Scientist: The target is 3-oxoacyl-[acyl-carrier-protein] reductase from Pseudomonadota: MLPDILINNAGITSDQIFLRMKDEEWDKVIDTNLNGVFNLSKIFVKNMIKNKKGRIINISSISGLMGNPGQVNYSSSKSALNGFTKSLAKELGSRNITVNCVAPGYIDTDMTSFLDEDSKKQIEKSIPLGRLGSGEDISKLVAFLASDEASYITGQTISIDGGLLMY

The starting minibinder is: MKTNYELIKELLEKAGKKSDFEPSDLLVLIGSSSDKPFASDFDNLPGFEKVGEPEPLPDPNSPNPIFVIFFRRKKQ

Computed backbone of the complex, before any changes:
Amino acid sequence: MLPDILINNAGITSDQIFLRMKDEEWDKVIDTNLNGVFNLSKIFVKNMIKNKKGRIINISSISGLMGNPGQVNYSSSKSALNGFTKSLAKELGSRNITVNCVAPGYIDTDMTSFLDEDSKKQIEKSIPLGRLGSGEDISKLVAFLASDEASYITGQTISIDGGLLMY
Amino acid sequence: MKTNYELIKELLEKAGKKSDFEPSDLLVLIGSSSDKPFASDFDNLPGFEKVGEPEPLPDPNSPNPIFVIFFRRKKQ
């Protein structure tokens, strides 16, 4: 029996300025970040429809909402999840299935651990809450969206970014 | 040739033999590059516990595998 909660968290970057971006750098990011979500969602949706219960949570990024230089591929792939989420939420709502996006801001991860303290402080100044987010900040929101308490939330993109991007 | 659907079904059956799955069980899919095999963001998912270890799922469209982590709801 397949699970009734799917979290699509897979994602890669292959950053490059547009003039120098190779087809491979575009294709691999789109294939993993967007096509991957489509393929995996197809696997689970049939069972969710049958059981009239499901949660699909797509991990996007504030880069998909605001864009970043060097990230035409990444930002495009993450922005596309908004339309995917809305369309699928409308289609599946009658089956008691919710579909939502979470758009994290700057998160303190192993990939950001190499930033010097001055760079980290400059980033933190741009964030109203004055700090990078943590994995725990993200996982708490994801756990809530997966819960029965979130049964009336669907089709939404929720930024969790310390107030960095307001829309 | 196994499809991603068949591979995921095999991984779920393997995890189910380690523990019984309930309809509220959770699937977390974590993509990785060679230097980020797991997202630590989901090591602790409130209300859930991990079932087994992360399993690789080959992606024929990418040299980097997607990893699948299973969780189940904690019993109170």
């Amino acid at each position: 029996m397949l699970p009734d909660i799917l979290i699509n968290n897979a994602g890669i970057t292959s950053d490059q300025i547009f003039l120098r971006m190779k087809d491979e750098e575009w294709d691999k990011v789109i294939d993993t970040n967007l096509n991957g979500v489509f393929n995996l969602s197809k696997i689970f949706v049939k069972n969710m429809i049958k059981n009239k219960k499901g949660r699909i949570i797509n991990i996007s990024s504030i880069s998909g909402l605001m864009g970043n230089p060097g990230q035409v591929n990444y930002s495009s792939s993450k922005s596309a999840l908004n339309g995917f989420t809305k369309s699928l939420a409308k289609e599946l709502g009658s089956r008691n299935i919710t579909v939502n996006c979470v758009a994290p801001g700057y998160i303190d991860t192993d990939m950001t651990s190499f930033l010097d303290e001055d760079s980290k402080k400059q980033i933190e100044k741009s964030i109203p809450l004055g700090r990078l987010g943590s994995g725990e900040d993200i996982s708490k929101l994801v756990a809530f969206l997966a819960s029965d308490e979130a049964s009336y939330i669907t089709g939404q993109t929720i930024s969790i970014d310390g107030g960095l991007l307001m829309y | 040739m196994k499809t991603n659907y068949e591979l995921i079904k095999e991984l779920l059956e393997k995890a189910g033999k380690k523990s019984d799955f309930e309809p509220s069980d959770l699937l977390v899919l974590i993509g990785s590059s060679s230097d980020k095999p797991f997202a630590s963001d989901f090591d602790n998912l409130p209300g859930f516990e991990k079932v087994g270890e992360p399993e690789p799922l080959p992606d024929p469209n990418s040299p980097n595998p997607i990893f699948v982590i299973f969780f189940r709801r904690k019993k109170q």

Colleague: All structures and binding effects here are model predictions, not experimental findings.

Scientist: What does Ser62 to Tyr do, in a binder loop?

Colleague: The candidate ranks about the same. Serine has no steady contact, and tyrosine only grazes the target's Asp31, Thr32 and Asn35, which seems too little to matter. We keep serine.

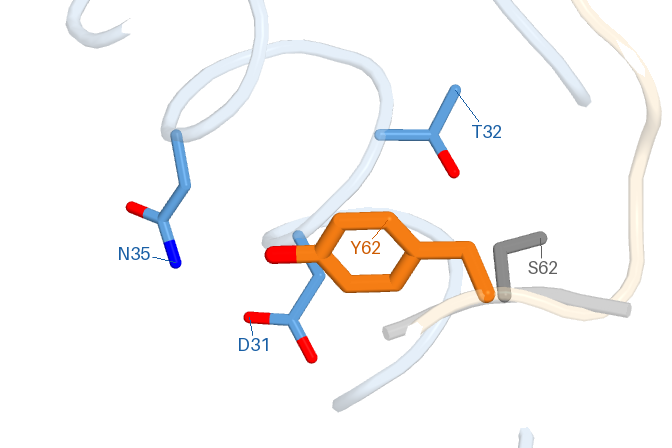
Ser62 to Tyr near target Asp31, Thr32 and Asn35, with the old side chain gray, the new one orange and target residues blue. Each close-up shows one of several predicted models, with close polar atoms joined by dashes; the text counts only contacts that most of the models share.

Scientist: And Ile30 to Val, in the binder's first strand?

Colleague: Predicted affinity is essentially unchanged. Isoleucine brushes the target's Asn9 and Ala10, while the smaller valine brushes Ile7 and Asn9. Neither packs firmly, and the starting design stays.

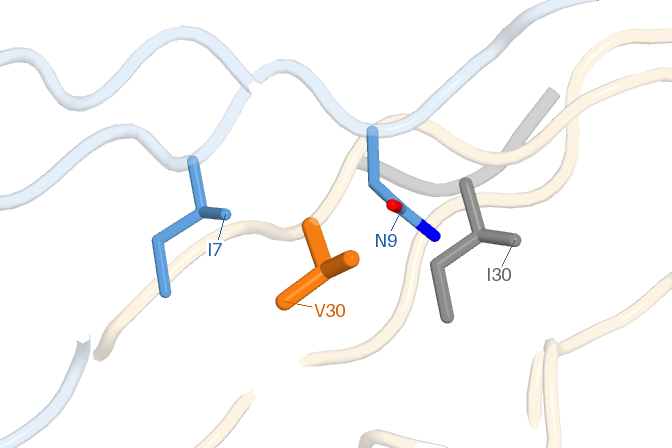
Ile30 to Val beside target Ile7 and Asn9, with the old binder laid onto the new pose.

Scientist: What about its neighbor, Gly31 to Leu?

Colleague: It is about as likely to bind, by the model. Glycine lies loosely against the target's Asn9, Ala10 and Gly11, whereas leucine packs on Asn9. A greasy side chain may gain little from that polar partner, and it is not kept.

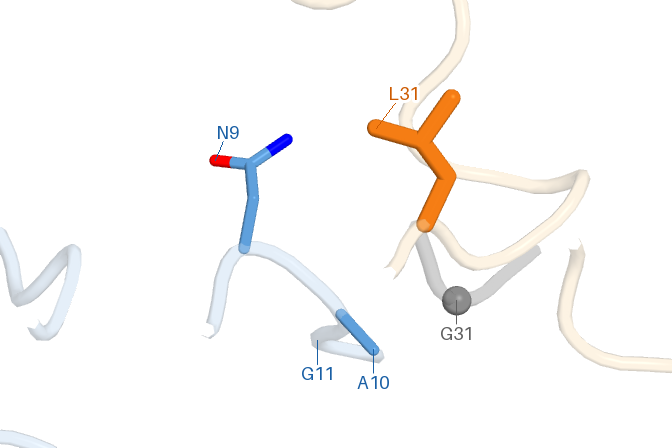
Gly31 to Leu with target Asn9, Ala10 and Gly11.

Scientist: Suppose we combine two loop mutations, Glu22 to Asp and Asp59 to Asn.

Colleague: The pair ranks level with the start. Asp22 just reaches the target's Met1, where glutamate had no steady contact. Asn59 turns a glancing contact with the target's Thr32 into a hydrogen bond, perhaps worth little because water offers similar bonds. Neither is retained.

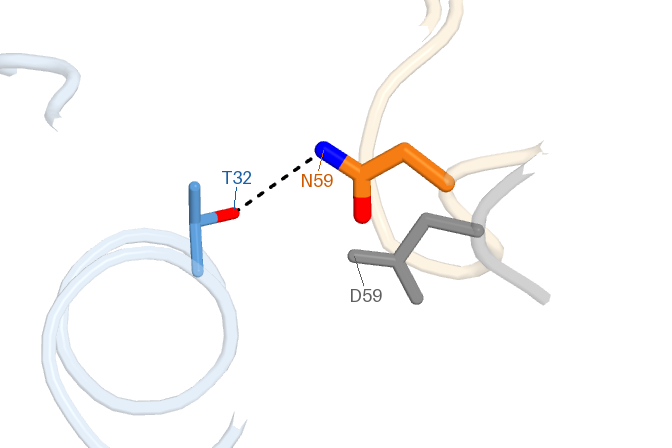
Asp59 to Asn beside target Thr32.

Scientist: How does Ile30 to Thr fare, together with Asp41 to Asn in a loop?

Colleague: This candidate is predicted to bind better and becomes the best design so far. Where isoleucine hardly touched, Thr30 pairs its backbone with the target's Ile7 and Ala10, hydrogen-bonds with Asn9 and packs on Leu40. Its hydroxyl can also bond to the backbone of Asn9 and Ala10, which neither isoleucine nor valine could do. Asn41 rests on the target's Gly135, as aspartate did. The contacts point to threonine, but removing the charge at 41 may contribute too.

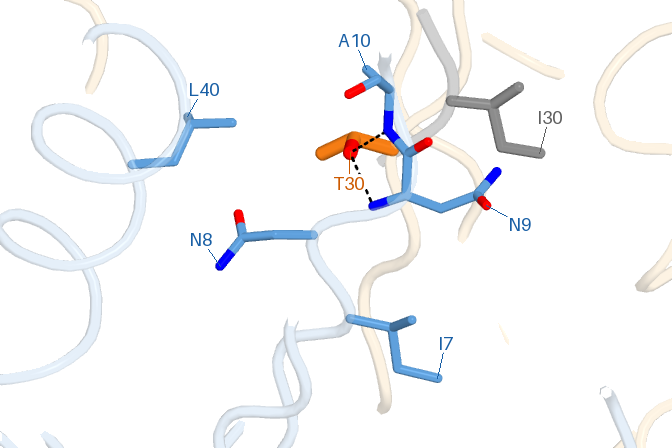
Ile30 to Thr with target Ile7, Asn8, Asn9, Ala10 and Leu40.

Scientist: From that design, what does Leu29 to Met do in the same strand?

Colleague: There is no real change in predicted affinity. Both residues pack on the target's Ile7 and Asn9, so a flexible hydrophobic chain of similar size appears to do the same job. Leucine stays.

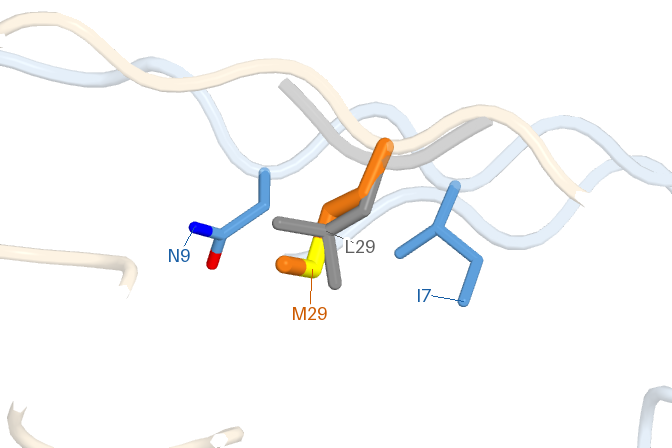
Leu29 to Met against target Ile7 and Asn9.

Scientist: Take Phe42 to Leu with Leu45 to Tyr, both in the loop holding Asn41.

Colleague: Together they rank worse and are dropped. Phe42 packed on the target's Asn9, Ser139 and Val142, but leucine only skims Ile7 and Ser139. Tyr45 keeps leucine's contacts with Ser139 and Ala143 and adds Val142. Meanwhile, the binder's Asn44 loses its hydrogen bond to Ser139, and Pro46 leaves Ser139 and Ala143. Although the binder's Phe38 gains packing, the loop seems to sit less well on this target helix. Either mutation could be responsible.

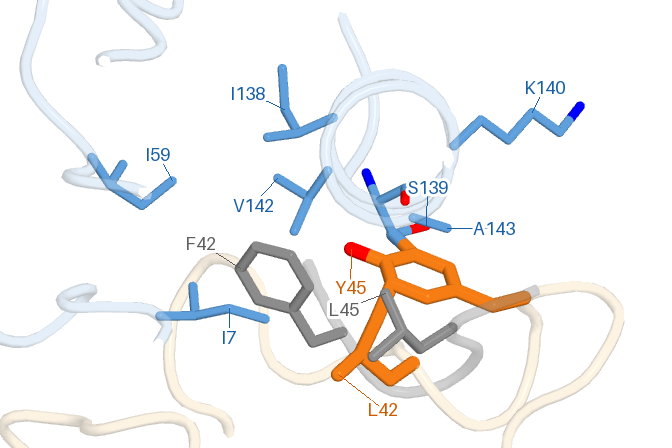
Leu45 to Tyr and Phe42 to Leu with target Ile7, Ile59, Ile138, Ser139, Lys140, Val142 and Ala143.

Scientist: What about Leu45 to Gln, paired with Pro23 to Glu in another loop?

Colleague: Predicted affinity is lower, so neither is carried forward. Glu23 packs on the target's Met1, which proline only brushed. Gln45 still touches Ala143 and hydrogen-bonds to Ser139 and the backbone of Lys140. However, the binder's Phe42 loses Asn9, and Asn44 and Pro46 again lose Ser139. The new bonds may not repay that disturbance, though giving up proline's rigidity could also hurt.

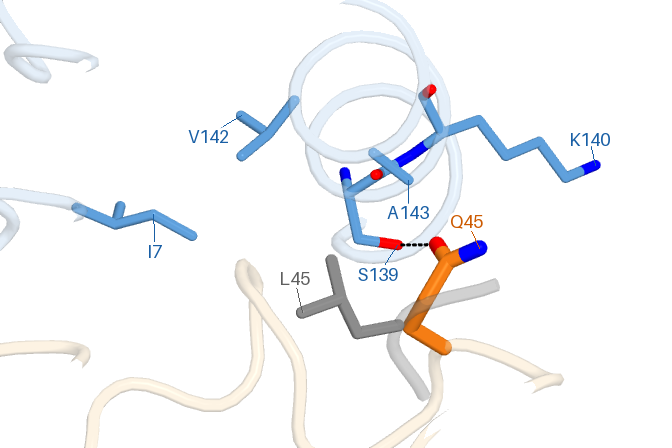
Leu45 to Gln with target Ile7, Ser139, Lys140, Val142 and Ala143.

Scientist: Back in the first strand, how does Leu27 to Tyr do?

Colleague: It is less likely to bind, by the model, and we keep leucine. Leucine packs on the target's Ile5 and Ile7. Tyrosine holds Ile5 but trades Ile7 for Ala146, and the binder's Phe48 loses Ile5. The larger ring probably disrupts a snug hydrophobic cluster, and a new hydrogen bond from the binder's Ser62 to the target's Asp31 does not compensate.

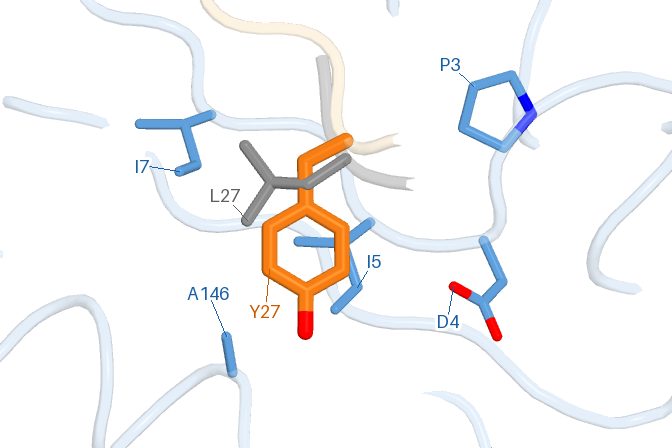
Leu27 to Tyr with target Pro3, Asp4, Ile5, Ile7 and Ala146.

Scientist: What happens with Asn4 to Lys, in the binder's first helix?

Colleague: The ranking hardly moves. Lysine packs on the target's Ile43, presumably through its long carbon chain, where asparagine made only slight contact. That brings no predicted gain, so it is set aside.

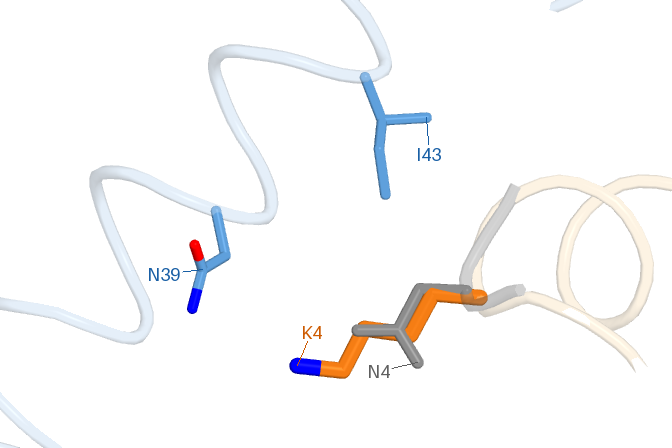
Asn4 to Lys near target Asn39 and Ile43.

Scientist: And Ser34 to Phe, in the loop after the first strand?

Colleague: It is predicted to bind about equally well. Serine grazes the target's Gly11 and Ile12. Phenylalanine packs on Ile12, and the binder's Phe42 picks up Ile59. The contacts don't explain why this fails to help, and serine stays.

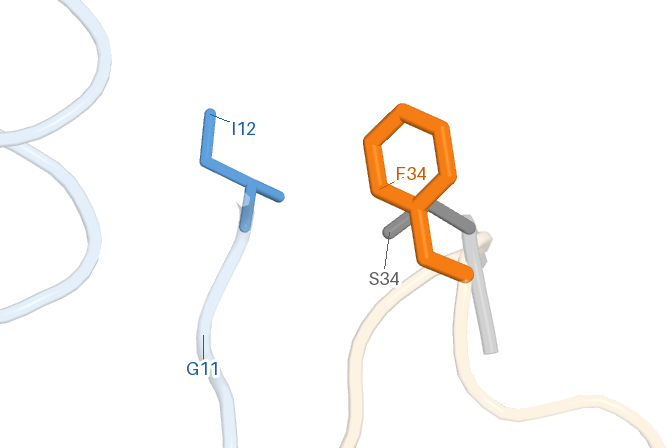
Ser34 to Phe beside target Gly11 and Ile12.

Scientist: Does Ser32 to Thr, in that loop, make a difference?

Colleague: Predicted affinity stays about level. Threonine, with its extra methyl, turns light contacts with the target's Ala10, Gly11 and Ile12 into packing, and hydrogen-bonds to the Gly11 backbone. Either small hydroxyl residue seems acceptable, so serine remains.

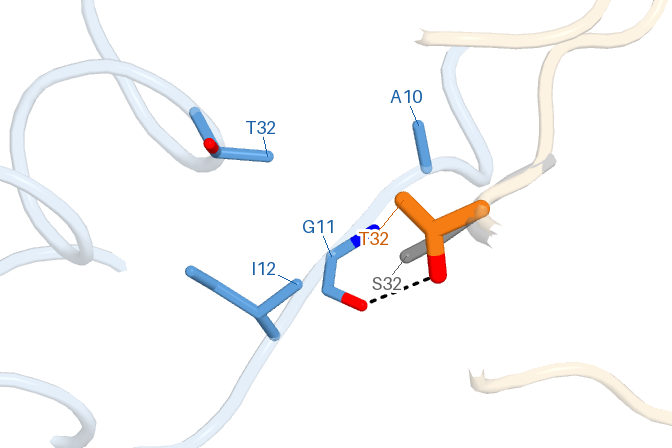
Binder Ser32 to Thr with target Ala10, Gly11, Ile12 and Thr32.

Scientist: How about Thr30 to Tyr along with Gly31 to Asp?

Colleague: That candidate is predicted to bind worse and is discarded. Tyr30 still pairs through its backbone and packs on the target's Asn8, Ala10, Gly36 and Leu40, but threonine's side-chain bonds to the target backbone are gone. The binder's Ile66 also loses Ala10. Asp31, like glycine, makes only faint contact. A small hydroxyl residue may suit position 30 best, but the added charge at 31 could share the blame.

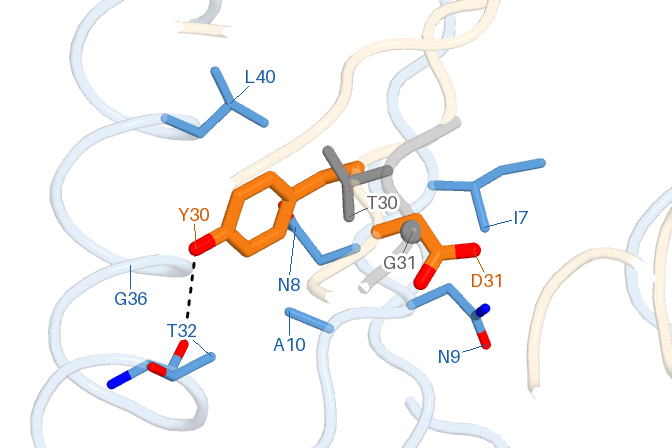
Thr30 to Tyr and Gly31 to Asp with target Ile7, Asn8, Asn9, Ala10, Thr32, Gly36 and Leu40.

Scientist: What does Ile8 to Val do in the first helix?

Colleague: It ranks much the same. Isoleucine packs on the target's Ile43 and Phe44, while the shorter valine keeps only Phe44. This patch apparently tolerates a little trimming, but isoleucine is retained.

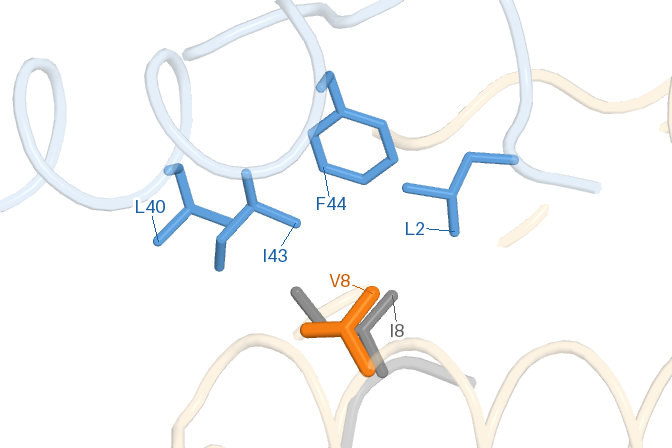
Ile8 to Val with target Leu2, Leu40, Ile43 and Phe44.

Scientist: And Asn4 to Gln, one turn away?

Colleague: Predicted affinity is higher, making this the best design so far. Asparagine brushed the target's Ile43, and the longer glutamine also reaches Asn39 and Leu40, all lightly. Since lysine packed more firmly without benefit, the contacts don't explain the gain. Glutamine's greater preference for helices than asparagine's might contribute, though lysine shares it.

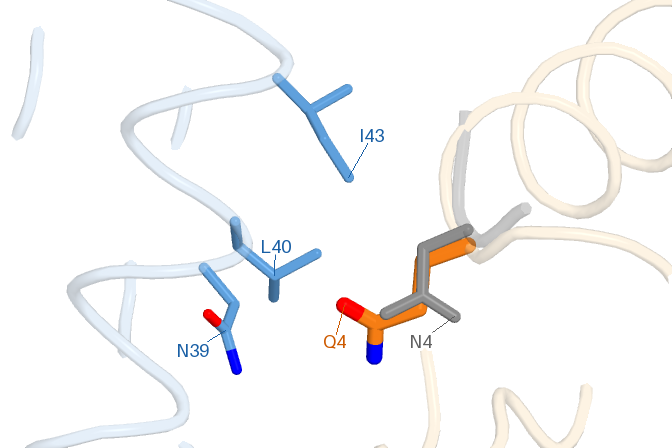
Asn4 to Gln near target Asn39, Leu40 and Ile43.

Scientist: With Gln4 in place, what about Phe48 to Trp in the second strand?

Colleague: The candidate is more likely to bind, by the model, and takes over as the best design so far. Both rings pack on the target's Ile5, and the larger one may cover it more fully. Elsewhere, the binder's Leu57 gains packing on Leu40 as Thr30 loses it, and Asp59 hydrogen-bonds to the target's Asn39. The benefit could therefore be partly indirect.

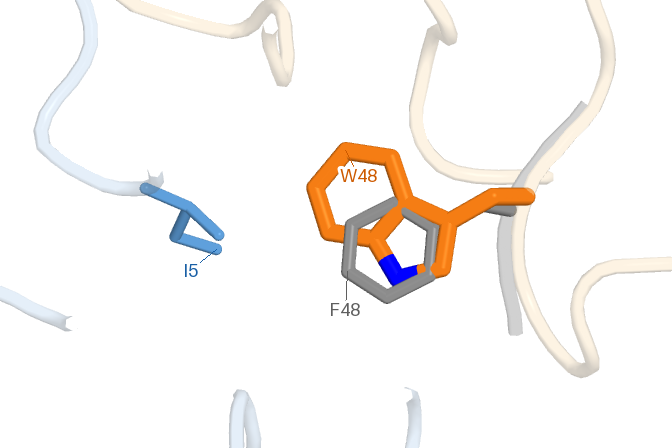
Phe48 to Trp against target Ile5.

Scientist: What comes of Val28 to Lys, in the first strand?

Colleague: It ranks far worse, and valine stays. Valine packs on the target's Pro3, Leu6 and Phe44 and pairs its backbone with Ile5 and Ile7. Lysine keeps only the pairing with Ile5. The binder's Leu27 also loses Ile7, Leu57 loses Leu40 and Ser24 loses Met1. A charge in this hydrophobic site probably loosens the whole strand.

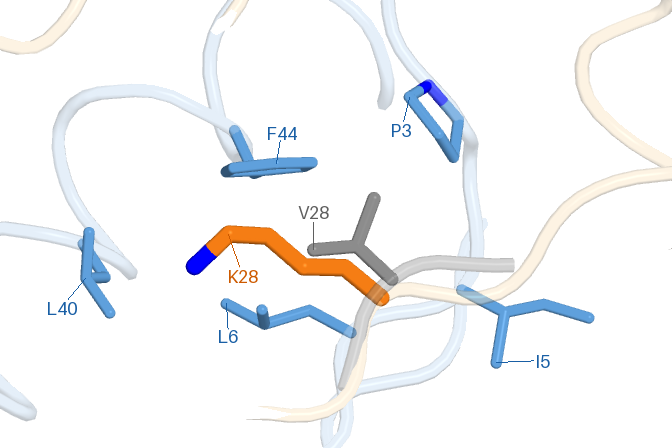
Val28 to Lys with target Pro3, Ile5, Leu6, Leu40 and Phe44.

Scientist: Which design is best overall?

Colleague: The one carrying Asn4 to Gln, Ile30 to Thr, Asp41 to Asn and Phe48 to Trp. It ranks far better than the start, with a confidently predicted interface: MKTQYELIKELLEKAGKKSDFEPSDLLVLTGSSSDKPFASNFDNLPGWEKVGEPEPLPDPNSPNPIFVIFFRRKKQ

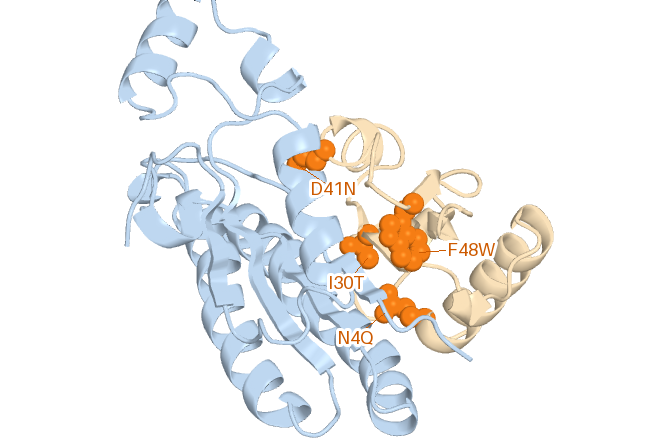
The final complex, with the target pale blue, the binder pale orange and side chains that differ from the start as orange spheres.

Scientist: So what does this target want from a binder?

Colleague: The predictions favor a strand that pairs with the target's backbone from Ile5 to Ala10. On that binder strand, they favor a compact hydrophobic residue at 28, leucine at 27, leucine or methionine at 29, and threonine's small polar side chain at 30. Around it, tryptophan at 48 covers the target's Ile5, Phe42 and Leu45 sit against the helix bearing Ser139 and Ala143, and Tyr5 and Ile8 meet Ile43. Glutamine is preferred at 4, and Asn41 comes along with Thr30.

Above all, the predictions argue against lysine's charge at 28. They also disfavor tyrosine at 27 and, less certainly because those mutations came in pairs, bulk at 30 and replacing Phe42 or Leu45. Extra contacts from binder positions 32, 34 and 62 bring no predicted benefit by themselves.